Biochemist: What surface of the target does the binder cover?

Structural biologist: A patch of helices and loops, mixing hydrophobic and polar side chains, on a carrier domain-containing protein from Actinomycetes. The binder is a nanobody, numbered sequentially along its chain. All structures and binding outcomes here are computed, not measured.

Biochemist: The target sequence is MTTTEQTEAIRTQVRAYLTEELATPVADDLNIFGAGLANSLFTIQLVTYVERAFGVQVGTDELDEVHFCSVDAITAFVAAKPARSVA

The starting nanobody, our first template, is QVQLVESGGGLVQAGGSLRLSCAASGIFFMLYEMAWYRQDPGKQRALVARIIDEGNIDYDDSVKGRFTISRDNAKNTVHLQMNSLKPEDTAVYYCNARHLLRDAEYWGQGTQVTVSS

This is the structural model for those sequences.
Amino acid sequence: MTTTEQTEAIRTQVRAYLTEELATPVADDLNIFGAGLANSLFTIQLVTYVERAFGVQVGTDELDEVHFCSVDAITAFVAAKPARSVA
Amino acid sequence: QVQLVESGGGLVQAGGSLRLSCAASGIFFMLYEMAWYRQDPGKQRALVARIIDEGNIDYDDSVKGRFTISRDNAKNTVHLQMNSLKPEDTAVYYCNARHLLRDAEYWGQGTQVTVSS
């Protein structure tokens, strides 16, 4: 699977999650915090979802709005994480 | 750098109102439980009110019906509307931020509330 295909798979999965949890379609570049779509409980669930769904750990210094504010931002953040080892 | 800056304290007559505000900077505000604590001379800080979101608000029994906590996530502020104030509400009030996913907690410097009889 190419890097472009991996990134688009991530984007598709994130878009589906946000669409379902927010109960509305969201443009990939929509800032969900700036649009007033997210509260604190949703944001906690979003961070937890990203860690679980993509097998990544979000460092304390990475818990930043810029990484979680949109489909595109979350996708870029996940795609930039180091490759996971496969057993 | 994390900063919590309280404002809105002061001197007020019993039965009056004050609105405390706390401006937060340097944090991802959405990931924090925000709270107001009070400290009486010689005592430990005690919870007055806490908020995660509109569905998760908690008040000390002594302030229920008189105080309202709210947060403005667009401005990174938390507020305490203090109505029907009593002399026993006199204390230093502190803003508190507790991270919901990590082991981090921050305090403001406090604002004095004095309620005269």

What happens with tyrosine in place of its Phe28, in CDR1, and glutamine in place of Asp53, in CDR2?

Structural biologist: That mutant is expected to be a much weaker binder. Phe28 nestles among the target's Phe33, Thr43, Leu63, Asp64, Glu65 and Phe68, and tyrosine loses both aromatic partners. Gln53 gains hydrogen bonds to the target's backbone at Ser40 and Leu41, so I suspect the tyrosine, although the edits aren't separated.

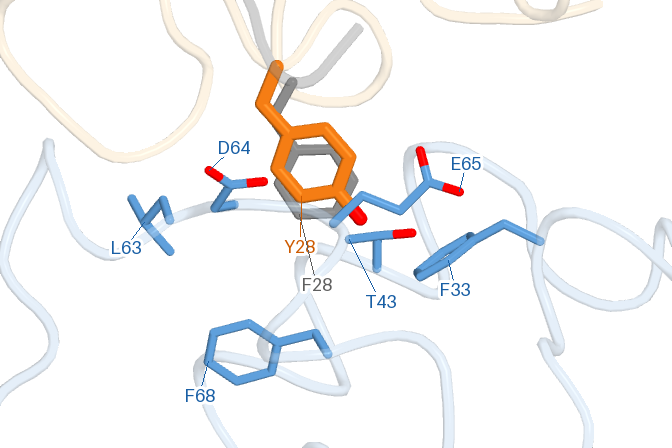
Tyrosine in place of Phe28 near the target's Phe33 and Phe68, with the old side chain gray, the new orange and target residues blue. Here and below, any dashes link polar atoms that lie close in one sampled model; only those that persist from model to model count as bonds in the text.

Biochemist: And asparagine in place of Phe28, with lysine in place of Arg102 in CDR3?

Structural biologist: It is a far poorer predicted binder, and its placement is unreliable. In the template, Arg102 forms a salt bridge with the target's Glu51, hydrogen-bonds to the Val58 backbone and lies against Thr60 and Leu63. Lysine keeps the charge but has fewer hydrogen-bond donors, while asparagine gives up the ring. Either could matter.

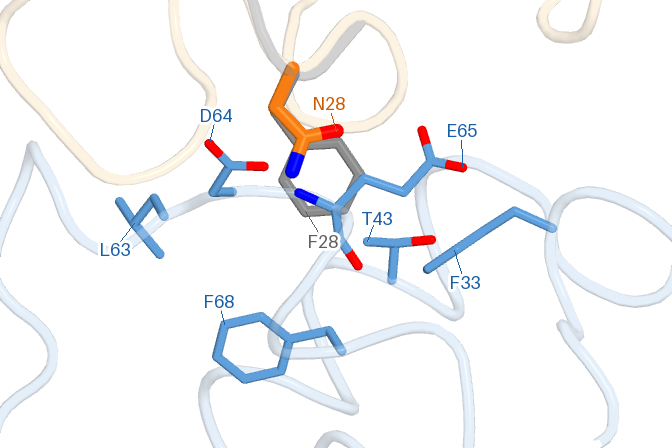
Asparagine in place of Phe28, overlaid on the template's pose near the target's Phe33 and Phe68.

Biochemist: What about methionine in place of Phe28, and valine in place of Ile52 in CDR2?

Structural biologist: The pair is inferior by the score. Methionine keeps most of the ring's partners but misses the target's Thr43 and Phe68. Position 52 also loses its backbone hydrogen bond to the target's Ser40. Methionine may be an incomplete substitute for the ring.

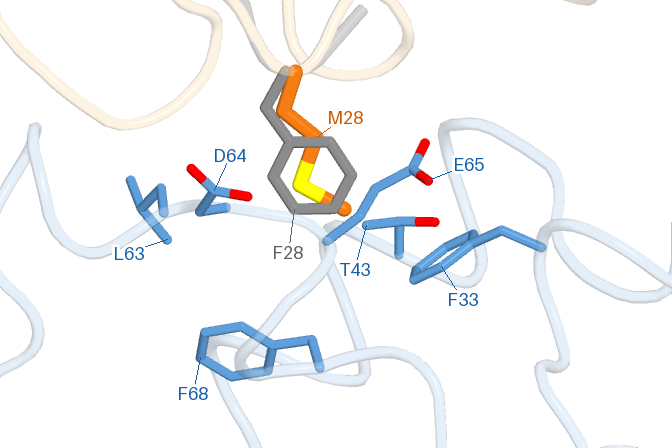
Methionine in place of Phe28, near the target's Phe33, Leu63 and Phe68.

Biochemist: Valine in place of Tyr32, in CDR1?

Structural biologist: Predicted binding is about the same, and the template stays. Tyr32 only grazes the target's Ser40, and valine makes no lasting contact. Ile52's hydrogen bond disappears here too, apparently at little cost.

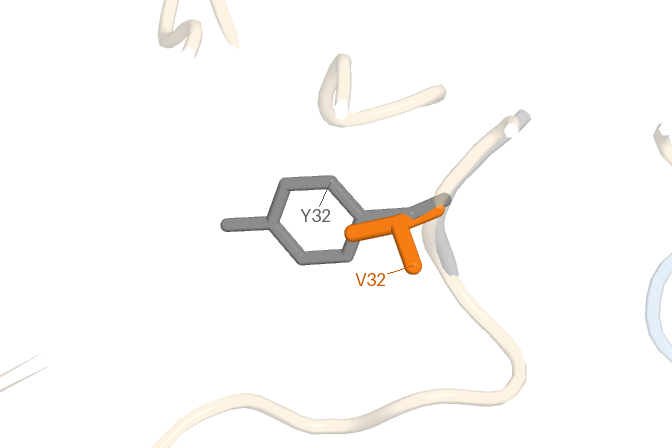
Valine in place of Tyr32, with no target residue near enough to draw.

Biochemist: How does glutamine in place of Leu101, in CDR3, fare?

Structural biologist: We expect a weaker binder. Leucine rests against the target's Ile44 and Val47. Glutamine keeps both contacts and adds hydrogen bonds to Thr48 and the Ile44 backbone, but these probably don't repay the cost of stripping water from an amide on a hydrophobic surface.

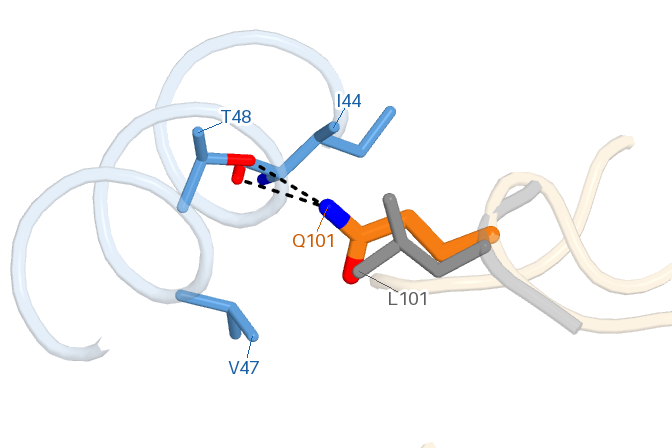
Glutamine in place of Leu101, beside the target's Ile44, Val47 and Thr48.

Biochemist: Take two CDR1 edits, serine in place of Phe28 and tryptophan in place of Leu31.

Structural biologist: This mutant is far inferior by the score, with no dependable binding geometry. Leu31 normally fits against the target's Thr43, Ile44 and Leu63. Tryptophan may crowd that spot, while serine is too small to fill the ring's space.

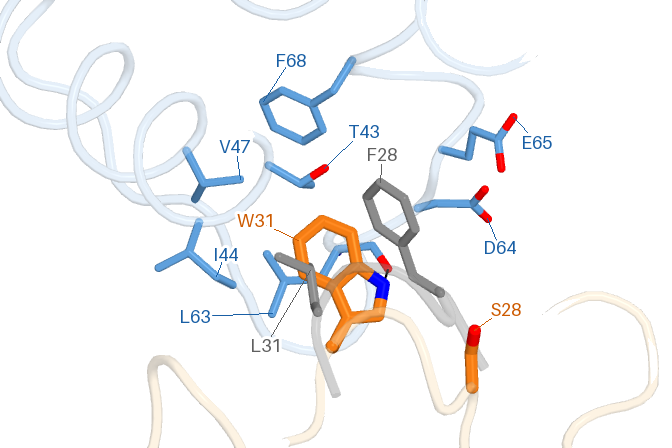
Serine in place of Phe28 and tryptophan in place of Leu31, near the target's Thr43, Ile44 and Leu63.

Biochemist: In CDR3, what about methionine in place of Leu101 and lysine in place of Ala104?

Structural biologist: That is a better predicted binder and becomes the template. Methionine keeps a nonpolar contact with the target's Ile44 and Val47, and lysine reaches Thr60, which alanine doesn't. Arg102 gains a hydrogen bond to that same threonine, though Phe28 loses the target's Leu63. Neither edit can be credited alone.

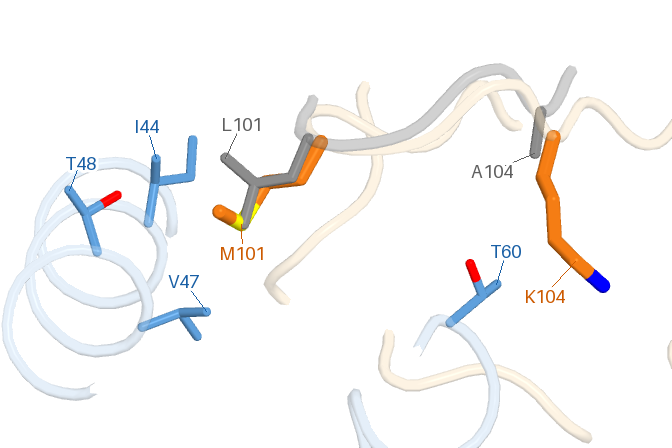
Methionine in place of Leu101 and lysine in place of Ala104, with the target's Ile44, Val47 and Thr60.

Biochemist: And tyrosine in place of Met30, in CDR1?

Structural biologist: It is expected to be a stronger binder, so Tyr30 joins the template. Like methionine, it touches the target's Phe33, Asn39 and Thr43, and its backbone hydrogen-bonds to Ser40. It adds contact with Ala38 and a hydrogen bond to the Phe33 backbone. A ring with a polar tip seems to suit this mixed surface.

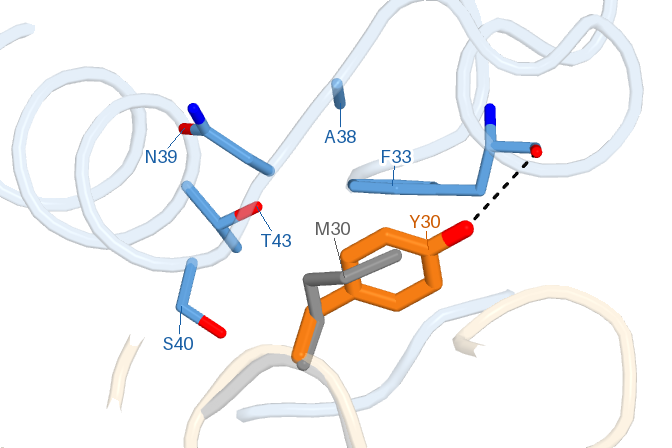
Tyrosine in place of Met30, among the target's Phe33, Ala38, Asn39, Ser40 and Thr43.

Biochemist: Lysine in place of Phe28, with tryptophan in place of Arg102?

Structural biologist: The result is a much poorer predicted binder, whose position is uncertain. Lysine brings a charge where the ring meets the target's Phe33, and tryptophan is unlikely to reproduce arginine's hydrogen bonds to the target's Val58 and Thr60. Their separate costs are unknown.

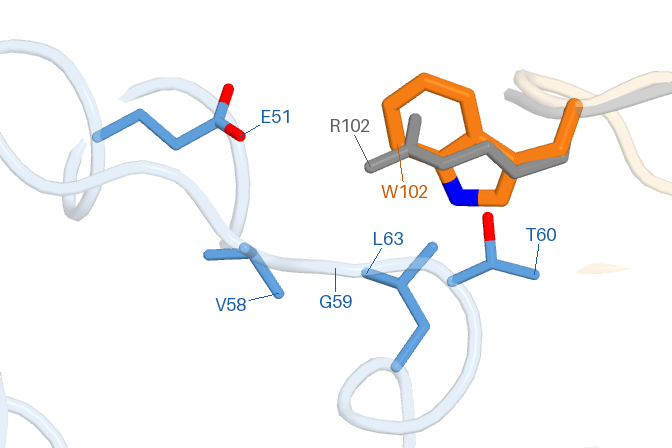
Tryptophan in place of Arg102, overlaid on the template's pose near the target's Val58, Thr60 and Leu63.

Biochemist: What comes of arginine in place of Tyr30 and tryptophan in place of Leu31?

Structural biologist: By the score it is far inferior, and the model can't place it reliably. Arginine removes the ring lying against the target's Phe33 and Ala38. Tryptophan again puts bulk where leucine meets the target's Ile44, but it never appears alone, so crowding remains a guess.

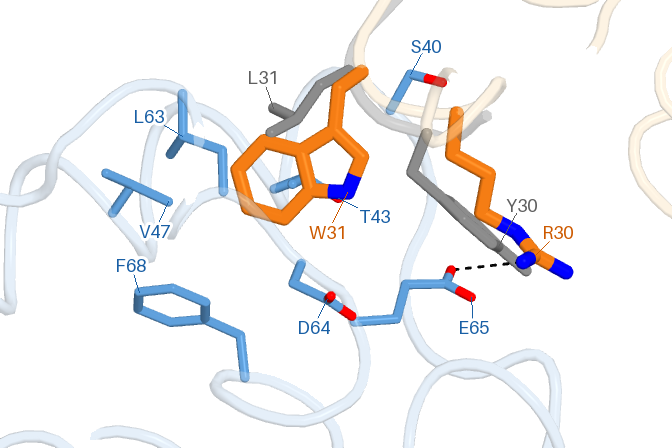
Arginine in place of Tyr30 and tryptophan in place of Leu31, near the target's Ser40, Thr43 and Leu63.

Biochemist: Tyrosine in place of His99, in CDR3?

Structural biologist: Expect a much weaker binder. Histidine only brushes the target's Leu63, while tyrosine presses against it. New contacts appear elsewhere, but Tyr30 loses the target's Ala38 and its hydrogen bond to Phe33. The larger ring may shift the whole nanobody into a poorer fit.

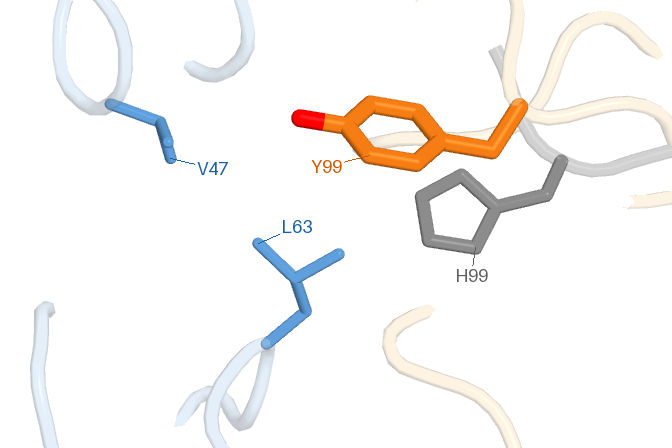
Tyrosine in place of His99, near the target's Val47 and Leu63.

Biochemist: What about leucine in place of Tyr32?

Structural biologist: The mutant is about level by the score and isn't carried forward. Both side chains merely skim the target's Ser40. Together with the valine result, this suggests the position contributes little.

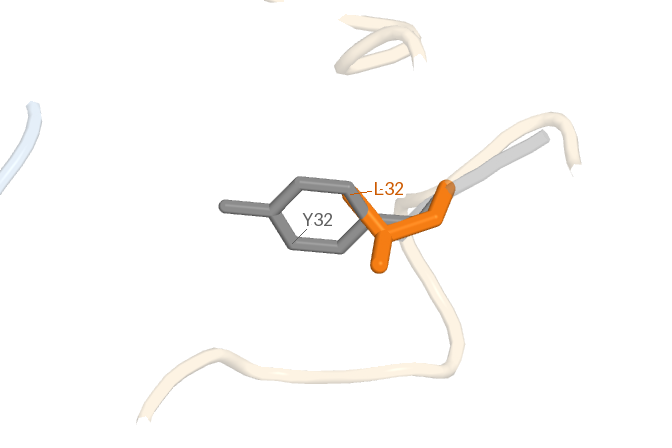
Leucine in place of Tyr32, with no target residue in drawing range.

Biochemist: And serine in place of Arg102?

Structural biologist: That is a far poorer predicted binder. Serine loses the hydrogen bonds to the target's Val58 and Thr60, and the contact with Leu63. Over in CDR2, Asp53 loses the hydrogen bonds it now makes to the target's backbone at Ser40 and Leu41. This single edit suggests that arginine's reach steadies the wider interface.

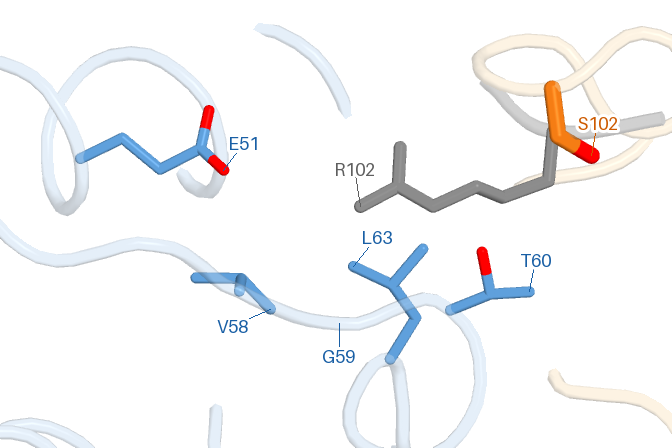
Serine in place of Arg102, near the target's Glu51, Val58, Thr60 and Leu63.

Biochemist: How about tyrosine in place of Leu31, with proline in place of Leu100 in CDR3?

Structural biologist: It is expected to be a far weaker binder, and no trustworthy arrangement emerges. Both leucines normally touch the target's Ile44. Tyrosine may be too bulky, or proline may distort the loop by restricting its backbone.

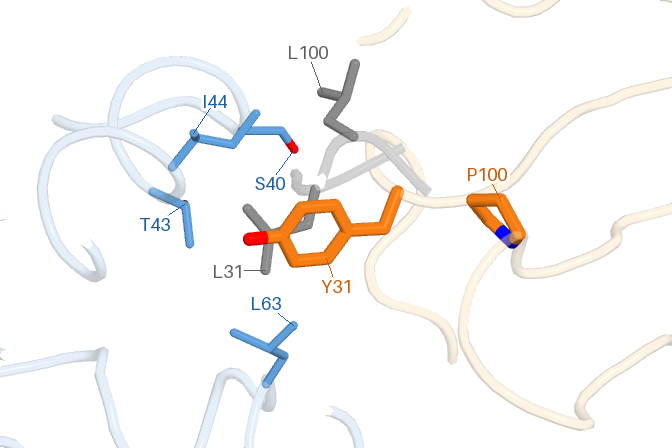
Tyrosine in place of Leu31 and proline in place of Leu100, near the target's Thr43, Ile44 and Leu63.

Biochemist: Leucine in place of Asn56, in CDR2?

Structural biologist: This mutant is superior by the score and becomes the template. Asparagine hardly reaches the target's Leu41, whereas leucine settles against it, and Ile52 gives up its own contact there. Pairing two hydrophobic side chains plausibly shields more nonpolar surface from water.

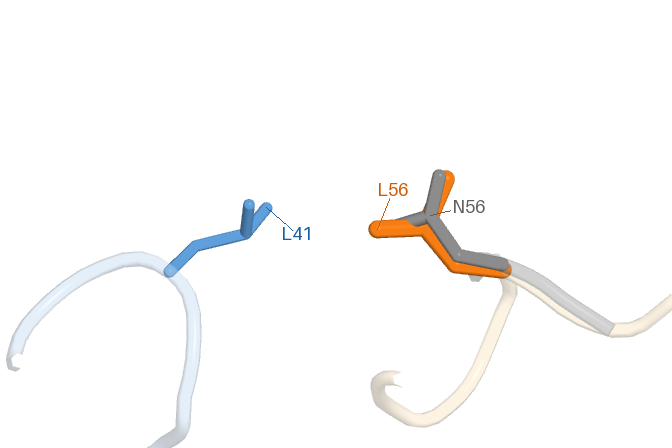
Leucine in place of Asn56, next to the target's Leu41.

Biochemist: What does tyrosine in place of Leu100 do?

Structural biologist: It makes a much poorer predicted binder. Both residues lie against the target's Ile44, so the contacts don't explain the drop.

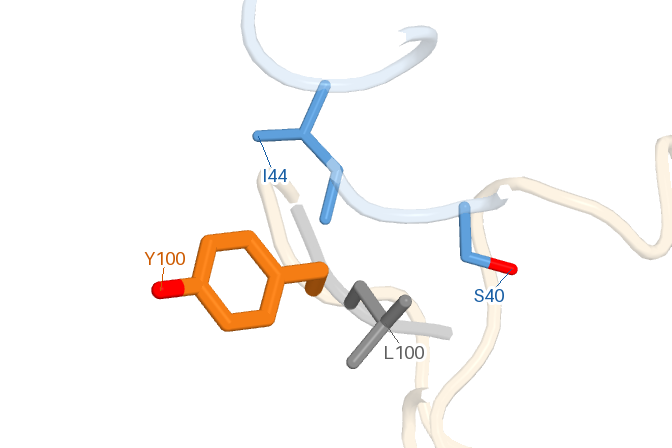
Tyrosine in place of Leu100, near the target's Ser40 and Ile44.

Biochemist: And alanine in place of Leu31?

Structural biologist: The mutant is far inferior by the score. Alanine loses the target's Thr43 and Ile44 and scarcely reaches Leu63. Phe28 also lets go of the target's Thr43, and Arg102 loses its Thr60 hydrogen bond and Leu63 contact. Leucine appears to fill a central space and support its neighbors.

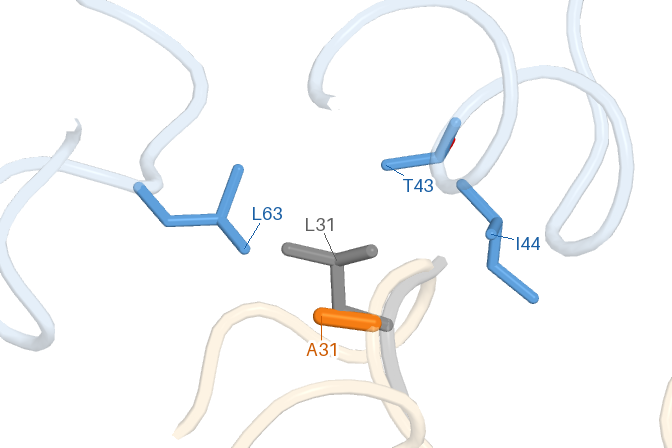
Alanine in place of Leu31, facing the target's Thr43, Ile44 and Leu63.

Biochemist: Which design is best overall?

Structural biologist: The template carrying Tyr30, Leu56, Met101 and Lys104. It is a far better predicted binder than the start, with a confidently modelled interface.

Its sequence is QVQLVESGGGLVQAGGSLRLSCAASGIFFYLYEMAWYRQDPGKQRALVARIIDEGLIDYDDSVKGRFTISRDNAKNTVHLQMNSLKPEDTAVYYCNARHLMRDKEYWGQGTQVTVSS

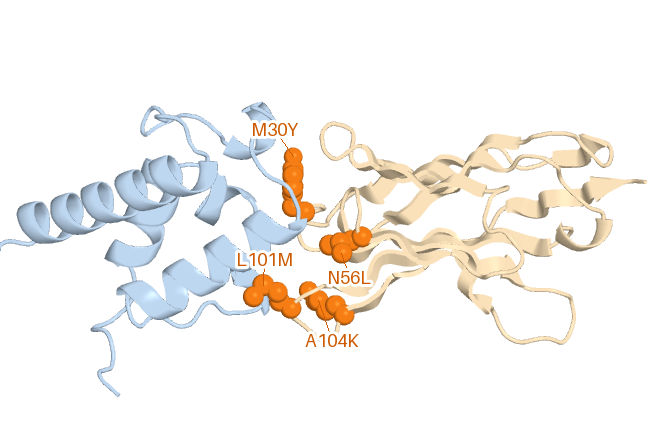
The final complex, with the target pale blue, the binder pale orange and side chains that differ from the start as orange spheres.

Biochemist: So what does this target want from a binder?

Structural biologist: The predictions favor aliphatic side chains on its hydrophobic surface: the binder's Leu31, Leu100 and Met101 around the target's Ile44, and the binder's Leu56 against the target's Leu41. Beside the target's Phe33, they favor the nanobody's Phe28 and Tyr30 rings, although Phe28 is only ever replaced alongside another edit.

They also favor well-placed hydrogen bonds, from the binder's Arg102 to the target's Val58 and Thr60, and from the binder's Asp53 to the target's backbone at Ser40 and Leu41. Lys104 adds contact with the target's Thr60, though its benefit can't be separated from Met101's.

In the nanobody, position 32 looks tolerant. The predictions argue against shrinking Leu31 or Arg102, putting tyrosine at 99 or 100, or placing a polar amide at 101, even when it adds hydrogen bonds.